Side-chain replacements in a minibinder against a DUF2087 protein

Our target is a DUF2087 domain-containing protein from Desulfovibrionaceae.

Target sequence: MSRTNLPLTINDVSAFSRNLRRQLETAERIPGHVEMMNLLAKAGGYKNFQHLKSEQLPAPREQETATIDLKRVLNATRYFNLNGQLERWPKKYNQRILCLWVLWSRIPARETMNELELDERLILAHKFCDHTMLRRWMVDEKMLSRTPDGREYRRIETRPPLEAVELIKRITH

Starting binder sequence: NGITVYPFIEDGVLILRYEDGRLRMKLVEEEYELSWIDVNKEEMMEVLRRLASIGEKSEDEEQRRIWRKLREFVEALQ

Modelled complex:
Amino acid sequence: MSRTNLPLTINDVSAFSRNLRRQLETAERIPGHVEMMNLLAKAGGYKNFQHLKSEQLPAPREQETATIDLKRVLNATRYFNLNGQLERWPKKYNQRILCLWVLWSRIPARETMNELELDERLILAHKFCDHTMLRRWMVDEKMLSRTPDGREYRRIETRPPLEAVELIKRITH
Amino acid sequence: NGITVYPFIEDGVLILRYEDGRLRMKLVEEEYELSWIDVNKEEMMEVLRRLASIGEKSEDEEQRRIWRKLREFVEALQ
Repeated sequence: MSRTNLPLTINDVSAFSRNLRRQLETAERIPGHVEMMNLLAKAGGYKNFQHLKSEQLPAPREQETATIDLKRVLNATRYFNLNGQLERWPKKYNQRILCLWVLWSRIPARETMNELELDERLILAHKFCDHTMLRRWMVDEKMLSRTPDGREYRRIETRPPLEAVELIKRITH
Repeated sequence: NGITVYPFIEDGVLILRYEDGRLRMKLVEEEYELSWIDVNKEEMMEVLRRLASIGEKSEDEEQRRIWRKLREFVEALQ
């Protein structure tokens, strides 16, 4: 099941932003996600988040065929810096796989590369100086194919999982 | 190209993106995701600086790391 998208239309960007500033200028702690949602709804002209939700709630939903755990996707974004490079190697396997799909998306489709050409791309795509490990993971996880002699690599053209697709969309270069 | 940062707040994430002079934000949590919202850069920088200052003092190292990245984001906008 996908998360519900709630539109929040802002007619006066400056007024909205001043409202948020007024509500947060004296904060002594980071608002939790519920409190922040309420603050955004109020700045947008609603009484609170429940009011925003009631105005935007869709018709009764039917069961969807696929779902995305957006928290898992957004947690994975934390491993990328502002330039979209993988800054740290996650401890959890599922987070590693999501991050590797981002690297996969940056390798040209349907091109044969030698190891040096591939490594140059991996070096540019991360910040912890271990392109060899990344290459090995991607081959092992069937994101890259290589010839038995190791001279040629190609990106395996497989549709990434939905969570990986969402992560790729969110990461900037 | 744009610059994006993703501070986590409890069970949600605040996403901030600056591109082509536009600062935009959205909040995502377990059940709901807001659409992208344009915000005024100058007003929001004061808010973001305060939040980063608070978060950088967290007892949790991962939280301090998250909010340090927000400070870097704000500094890149100046």

Every structure and every change in binding I describe is computed, and none has been measured.

We begin by making D11→W and L34→E in the binder, and the predicted consequence for complex formation is a large loss. Loop residue D11 rests against the target's H33, while strand residue L34 packs against its M37 and L40. The variant has no reliable placement on the target. A charge on that greasy patch could be costly, though so could the bulky tryptophan. We keep the starting design.

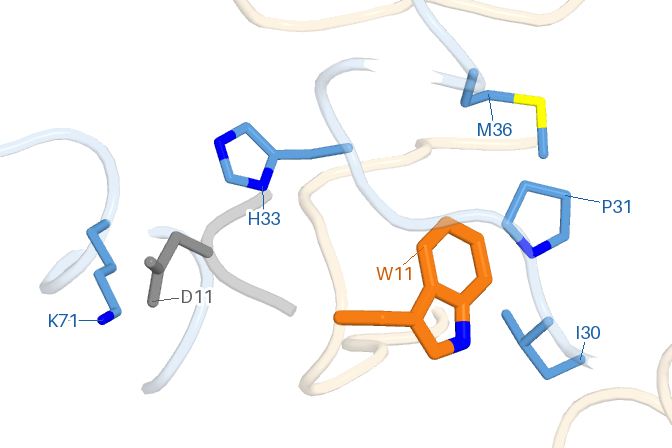
D11→W laid onto the earlier pose near target I30, P31, H33, M36 and K71, with the old side chain gray, the new one orange and target residues blue. Here and below, any dashes link polar atoms that lie close in one sampled model; some don't hold up in repeat predictions, and the text doesn't count them.

Next come F8→P, N40→D and K69→M, and the predicted outcome is a gain in binding. In a loop, D40 keeps a backbone hydrogen bond to target S17 and adds a bond to S14, a good partner for a carboxylate. Loop position 8 gives up target L74, N75 and R78, and helix position 69 gives up R78 and a salt bridge to E87. Those contacts seem dispensable, but I can't apportion the credit. This becomes the best design so far.

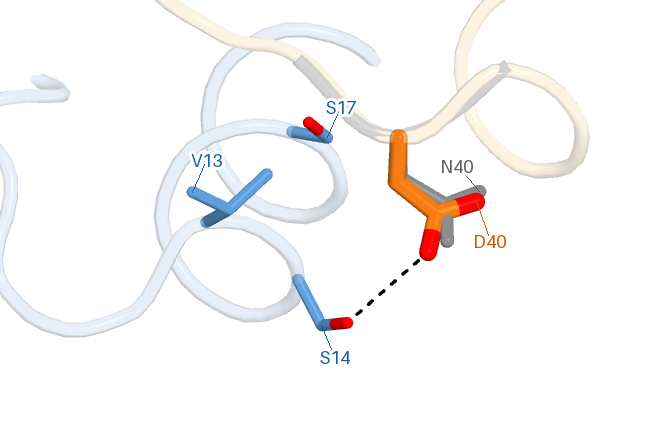
N40→D with target V13, S14 and S17.

Here's my read on E29→D with S35→N: probably no real difference in predicted affinity. The shorter acid at binder position 29 still lies against target H33, and its backbone still bonds to R3. At position 35, also in a loop, asparagine keeps the hydrogen bond to the target's L8 backbone but loses the backbone pairing with L6. Neither is carried forward.

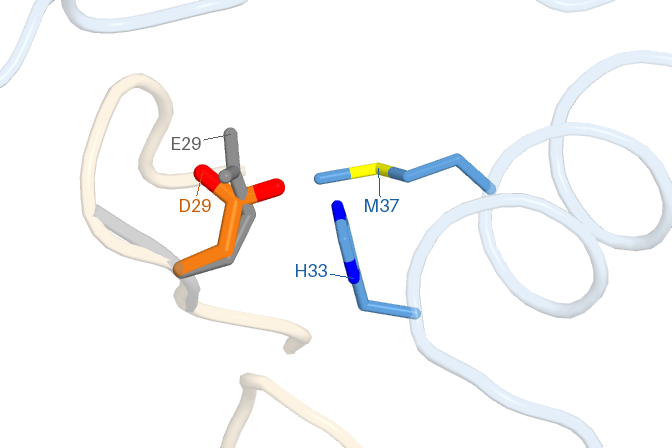
E29→D with target H33 and M37.

For Y32→E with I54→E, the computed effect on complex formation is a large loss. The binder's Y32, on a strand, packs against target T4, L6, F49 and K53, and its I54, in the first helix, lies along the target loop from A27 to I30. With acids at both, no convincing complex emerges. I infer that trading nonpolar surface for charge hurts at one site or both.

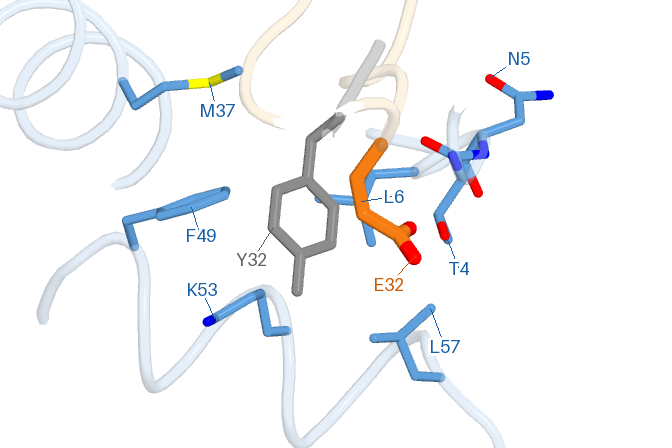
Y32→E laid onto the earlier pose near target T4, N5, L6, M37, F49, K53 and L57.

The modelled outcome of E46→I with R50→H is a gain in binding. Both sit in the binder's first helix. E46 has no steady partner, whereas isoleucine packs against target R21, plausibly along the nonpolar stem of that arginine. H50 keeps the hydrogen bonds to the target backbone at E25 and A27, though it lets go of T26. Binder D40 also loses its bond to target S14. Either replacement may drive the gain, and both enter the best design so far.

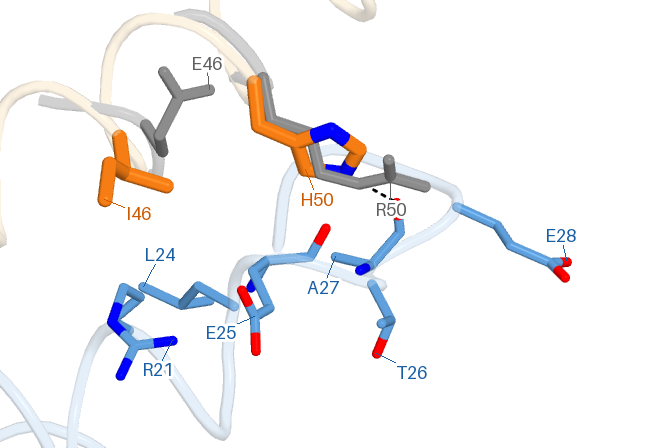
R50→H and E46→I with target R21, L24, E25, T26, A27 and E28.

My reading of E29→Q with E33→H is a probable loss in predicted affinity. Binder Q29 keeps the glutamate's contacts, and H33 on the binder's strand still pairs with the target backbone at T4 and L6, now touching N5 as well. Both remove negative charge near target R3, which might matter, and binder I9 slips off target G32 and M36. We set the pair aside.

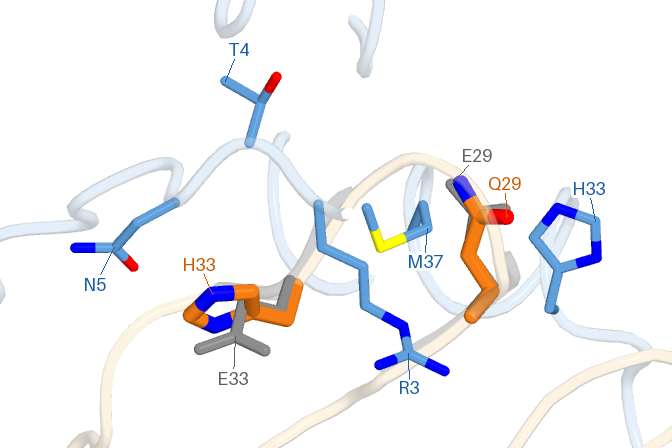
E33→H and E29→Q with target R3, T4, N5, H33 and M37.

Now pair E29→Q with L51→I, and complex formation is predicted to suffer badly. In the binder's first helix, L51 packs against target I30, but isoleucine, which branches closer to the backbone, only grazes L24 and I30. This time Q29 loses its backbone bond to target R3, and binder E10 comes away from target H33. A poorer fit at 51 is plausible, though Q29 may share the blame.

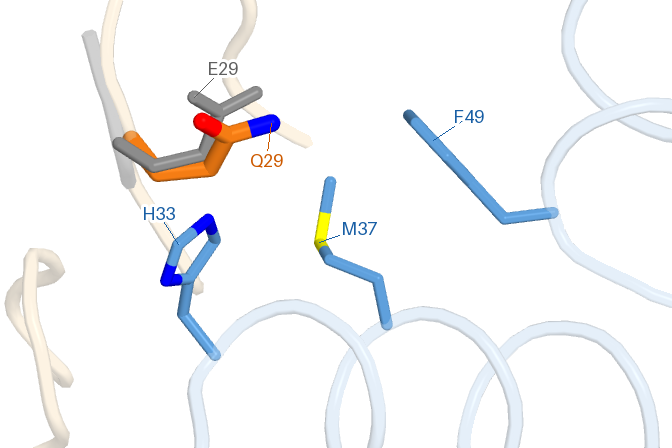
E29→Q near target H33, M37 and F49, with the old binder laid onto the new pose.

The expected outcome of E10→R with E30→Q is a loss of binding. The binder's loop residue E10 packs against target G32 and H33 and hydrogen bonds to that histidine. Arginine bonds to it through the backbone, but brings a positive charge close to target R29, so repulsion is a reasonable guess. Binder position 30 only brushes target R3 either way.

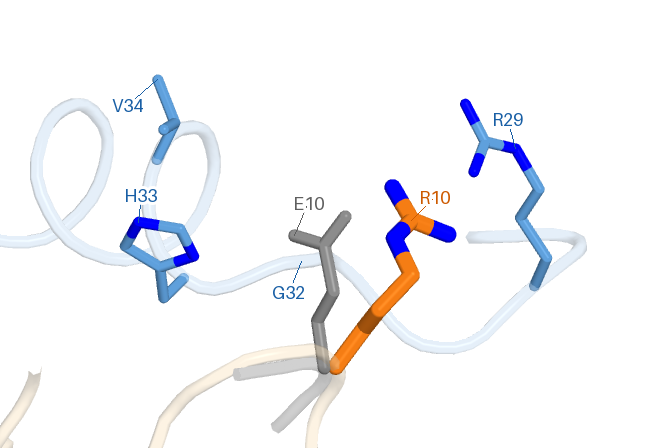
E10→R with target R29, G32, H33 and V34.

What about E31→W with E43→A? I read the prediction as a likely loss in affinity. The binder's loop position 31 bonds to target T4 through its backbone, and tryptophan adds no steady contact. In the helix, E43 packs against target S17 and R18 and forms a salt bridge with R21, while alanine reaches only S17. Leaving those arginines uncovered may be the cost.

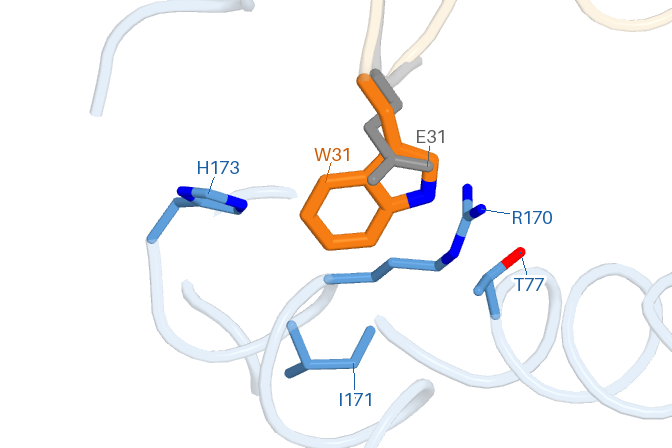
E31→W near target T77, R170, I171 and H173, with the old binder laid onto the new pose.

With Y32→L and L34→F, the predicted consequence for the complex is a loss. Leucine at binder position 32 keeps target L6 and K53 but no longer reaches T4 or F49. Phenylalanine at 34 leaves target M37 and L40 for L6, L8, F49 and L52, and the whole binder shifts. Both replacements are hydrophobic, so I suspect this strand needs the proper shapes as well.

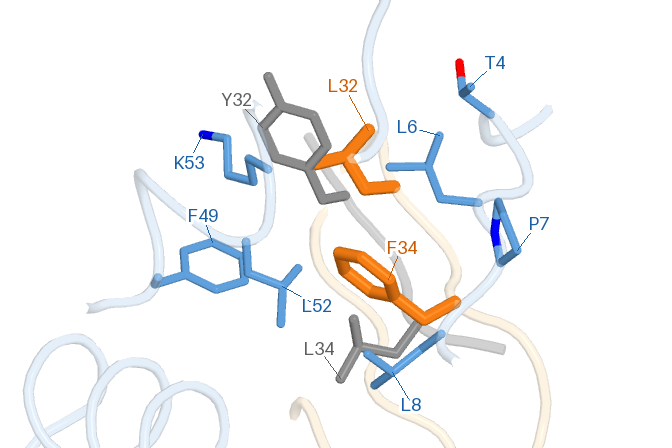
L34→F and Y32→L near target T4, L6, P7, L8, F49, L52 and K53, with the old binder laid onto the new pose.

The computed outcome of H50→F with G55→M is a large loss of binding, and the binder finds no dependable position. Phenylalanine cannot make the side-chain hydrogen bonds that H50 offers the target backbone at E25 and A27. One turn along the binder's helix, G55 just skims target I30, where a methionine may not have room. Either could explain it.

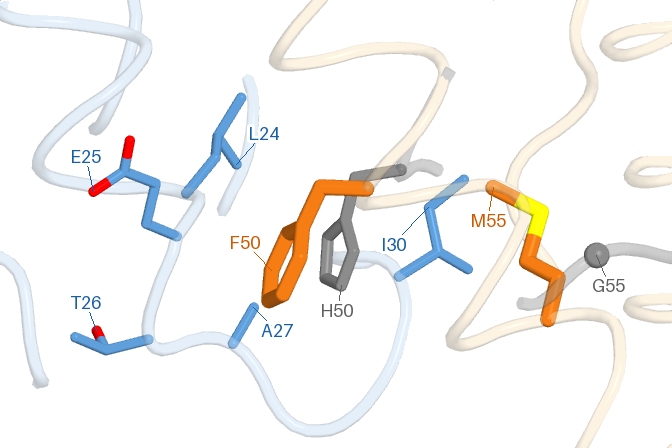
H50→F and G55→M with target L24, E25, T26, A27 and I30.

My take on E30→I with I37→V is that predicted affinity probably falls. Both are in binder loops. Isoleucine at 30 hardly meets target M1 and R3, while valine at 37 keeps target L8 and F16 and adds I10. Binder I9 and E10 come off target G32, but the contacts give no clear reason for the result.

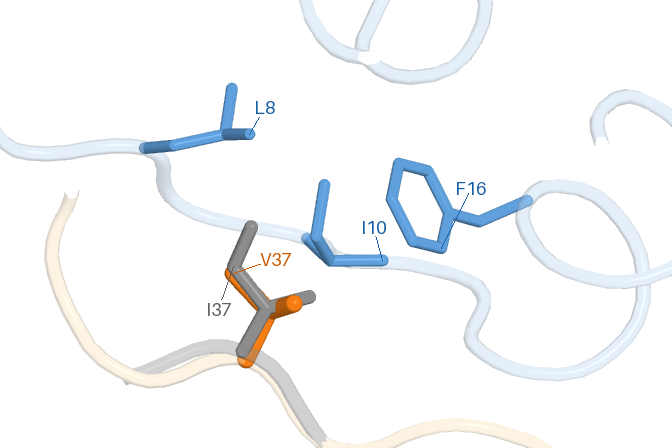
I37→V with target L8, I10 and F16.

Take D11→Q, V39→Y and D40→F together, and the modelled effect on complex formation is a large loss. These binder loop positions contact target H33, F16 and S17, respectively. No trustworthy arrangement is found for the variant. Neighboring aromatic rings may crowd a spot that suits small residues, but this step also removes D11, so the cause stays open.

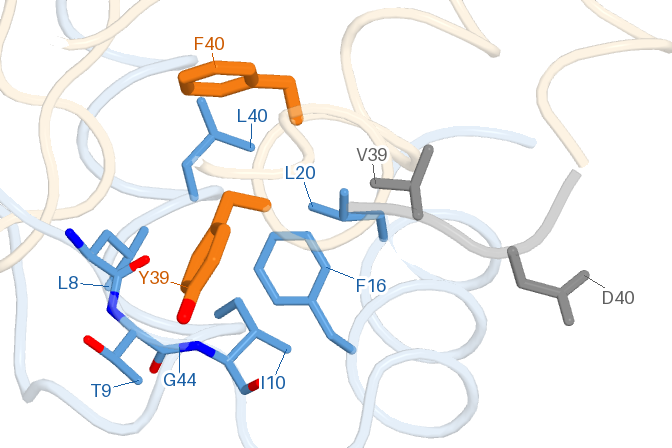
D40→F and V39→Y laid onto the earlier pose near target L8, T9, I10, F16, L20, L40 and G44.

The predicted outcome of G12→L, E33→N and I54→Y is a large loss of binding, with no well-defined complex. The binder's G12 sits in a loop at the fringe of target H33, its E33 pairs with the target's strand, and its I54 packs against target E28, R29 and I30. Leucine could strain the loop, asparagine could weaken the strand, or tyrosine could be too large.

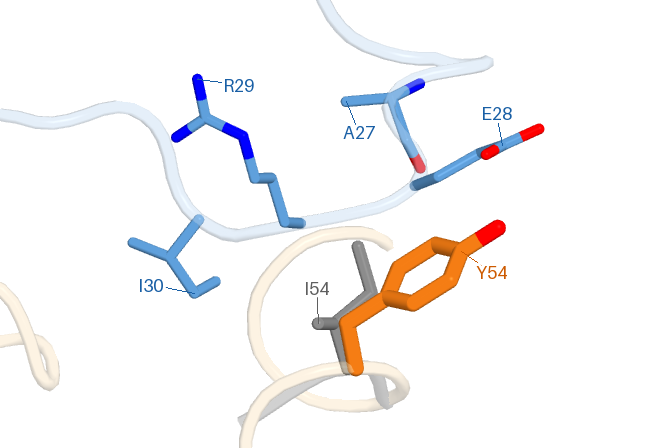
I54→Y laid onto the earlier pose near target A27, E28, R29 and I30.

For E43→Q with I54→L, I read the prediction as probably no real difference in affinity. Binder Q43 packs against target S17, R18 and R21, with a hydrogen bond to R21 in place of the salt bridge. Binder L54 keeps the isoleucine's partners. This suggests that 43 can do without its charge and that 54 accepts a similar aliphatic residue. The best design so far stays unchanged.

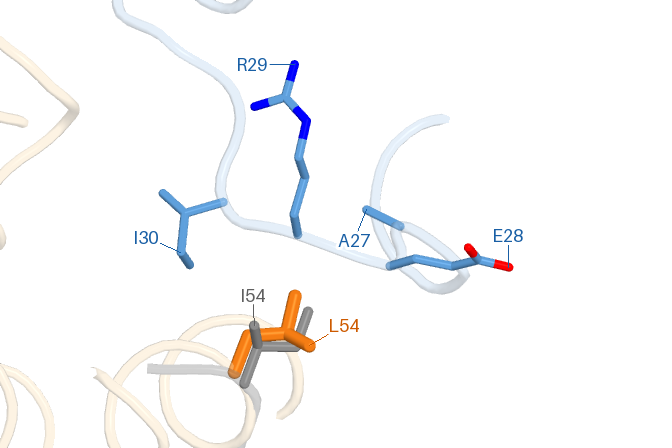
I54→L with target A27, E28, R29 and I30.

Now E30→N and E31→D, whose expected consequence for complex formation is a large loss. In this binder loop, position 30 still only grazes target R3, and 31 keeps its backbone bond to T4. Farther away, binder E10 loses its hold on target H33. The local contacts don't account for so large a drop.

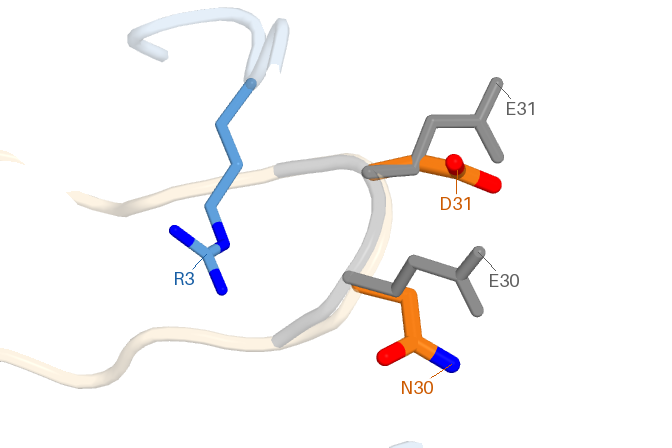
E31→D and E30→N near target R3, with the old binder laid onto the new pose.

The modelled outcome of S35→G, E43→Y and H50→R is no real change in binding. Binder G35 keeps the backbone pairing with target L6 but loses the bond to L8. Tyrosine at 43 covers target S17, R18 and R21 and hydrogen bonds to R18. Arginine at 50 bonds to the target's A27 backbone and regains T26, while dropping the bond to E25. These trades may cancel, and we keep none of them.

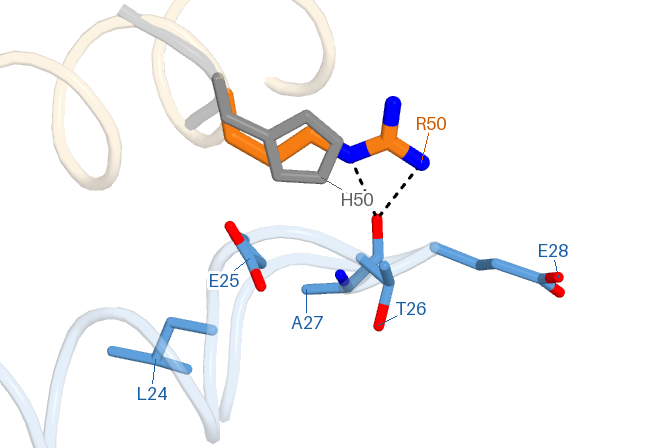
H50→R with target L24, E25, T26, A27 and E28.

Here's how I read I9→L with S35→N: probably a gain in predicted affinity. In its loop, binder L9 still packs against target G32, H33 and M36, and now hydrogen bonds to H33 through its backbone, as binder E10 releases that histidine. N35 keeps the bond to the target's L8 backbone and gives up the pairing with L6, while binder Y32 gains target L57. S35→N was part of a neutral step earlier, which hints at leucine, but neither is tested alone. We keep both.

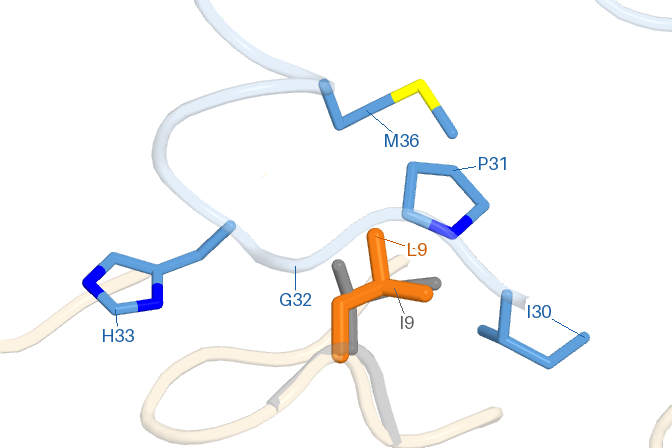
I9→L with target I30, P31, G32, H33 and M36.

That gives us the best design overall, carrying F8→P, I9→L, S35→N, N40→D, E46→I, R50→H and K69→M. It is predicted to bind far better than the start, with a confidently modelled interface.

Final binder sequence: NGITVYPPLEDGVLILRYEDGRLRMKLVEEEYELNWIDVDKEEMMIVLRHLASIGEKSEDEEQRRIWRMLREFVEALQ

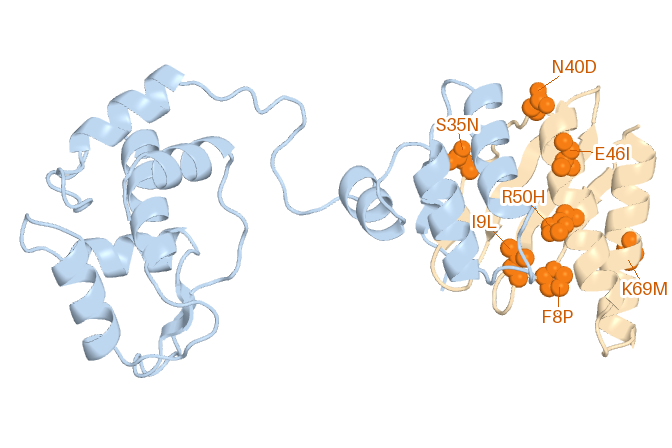
The whole final complex, with the target pale blue, the binder pale orange and side chains that differ from the start as orange spheres.

So what does this target want? The predictions favor a binder whose backbone at 31 and 33 pairs with the target's strand at T4 and L6, supported by fitted hydrophobic side chains. Those are tyrosine at 32 against target L6, F49 and K53, leucines at 27 and 34 around M37, and isoleucine at 37 and valine at 39 against F16. They also favor leucine at binder position 9, with its backbone bonded to target H33.

Along the binder's first helix, they favor a side chain at 43 long enough to reach target R18 and R21, charged or not, and isoleucine at 46 against R21. Position 50 does well with a hydrogen bond donor for the target backbone near A27, while leucine at 51 and isoleucine or leucine at 54 cover target I30.

Because the replacements come in groups, the warnings are tentative. The predictions argue against acids at binder positions 32, 34 and 54, a positive charge at 10 near target R29, and extra bulk at 11, 12, 39, 40, 54 and 55. They also favor leaving the glutamate-rich loop from 29 to 31 largely alone, even where its side chains seem to touch very little.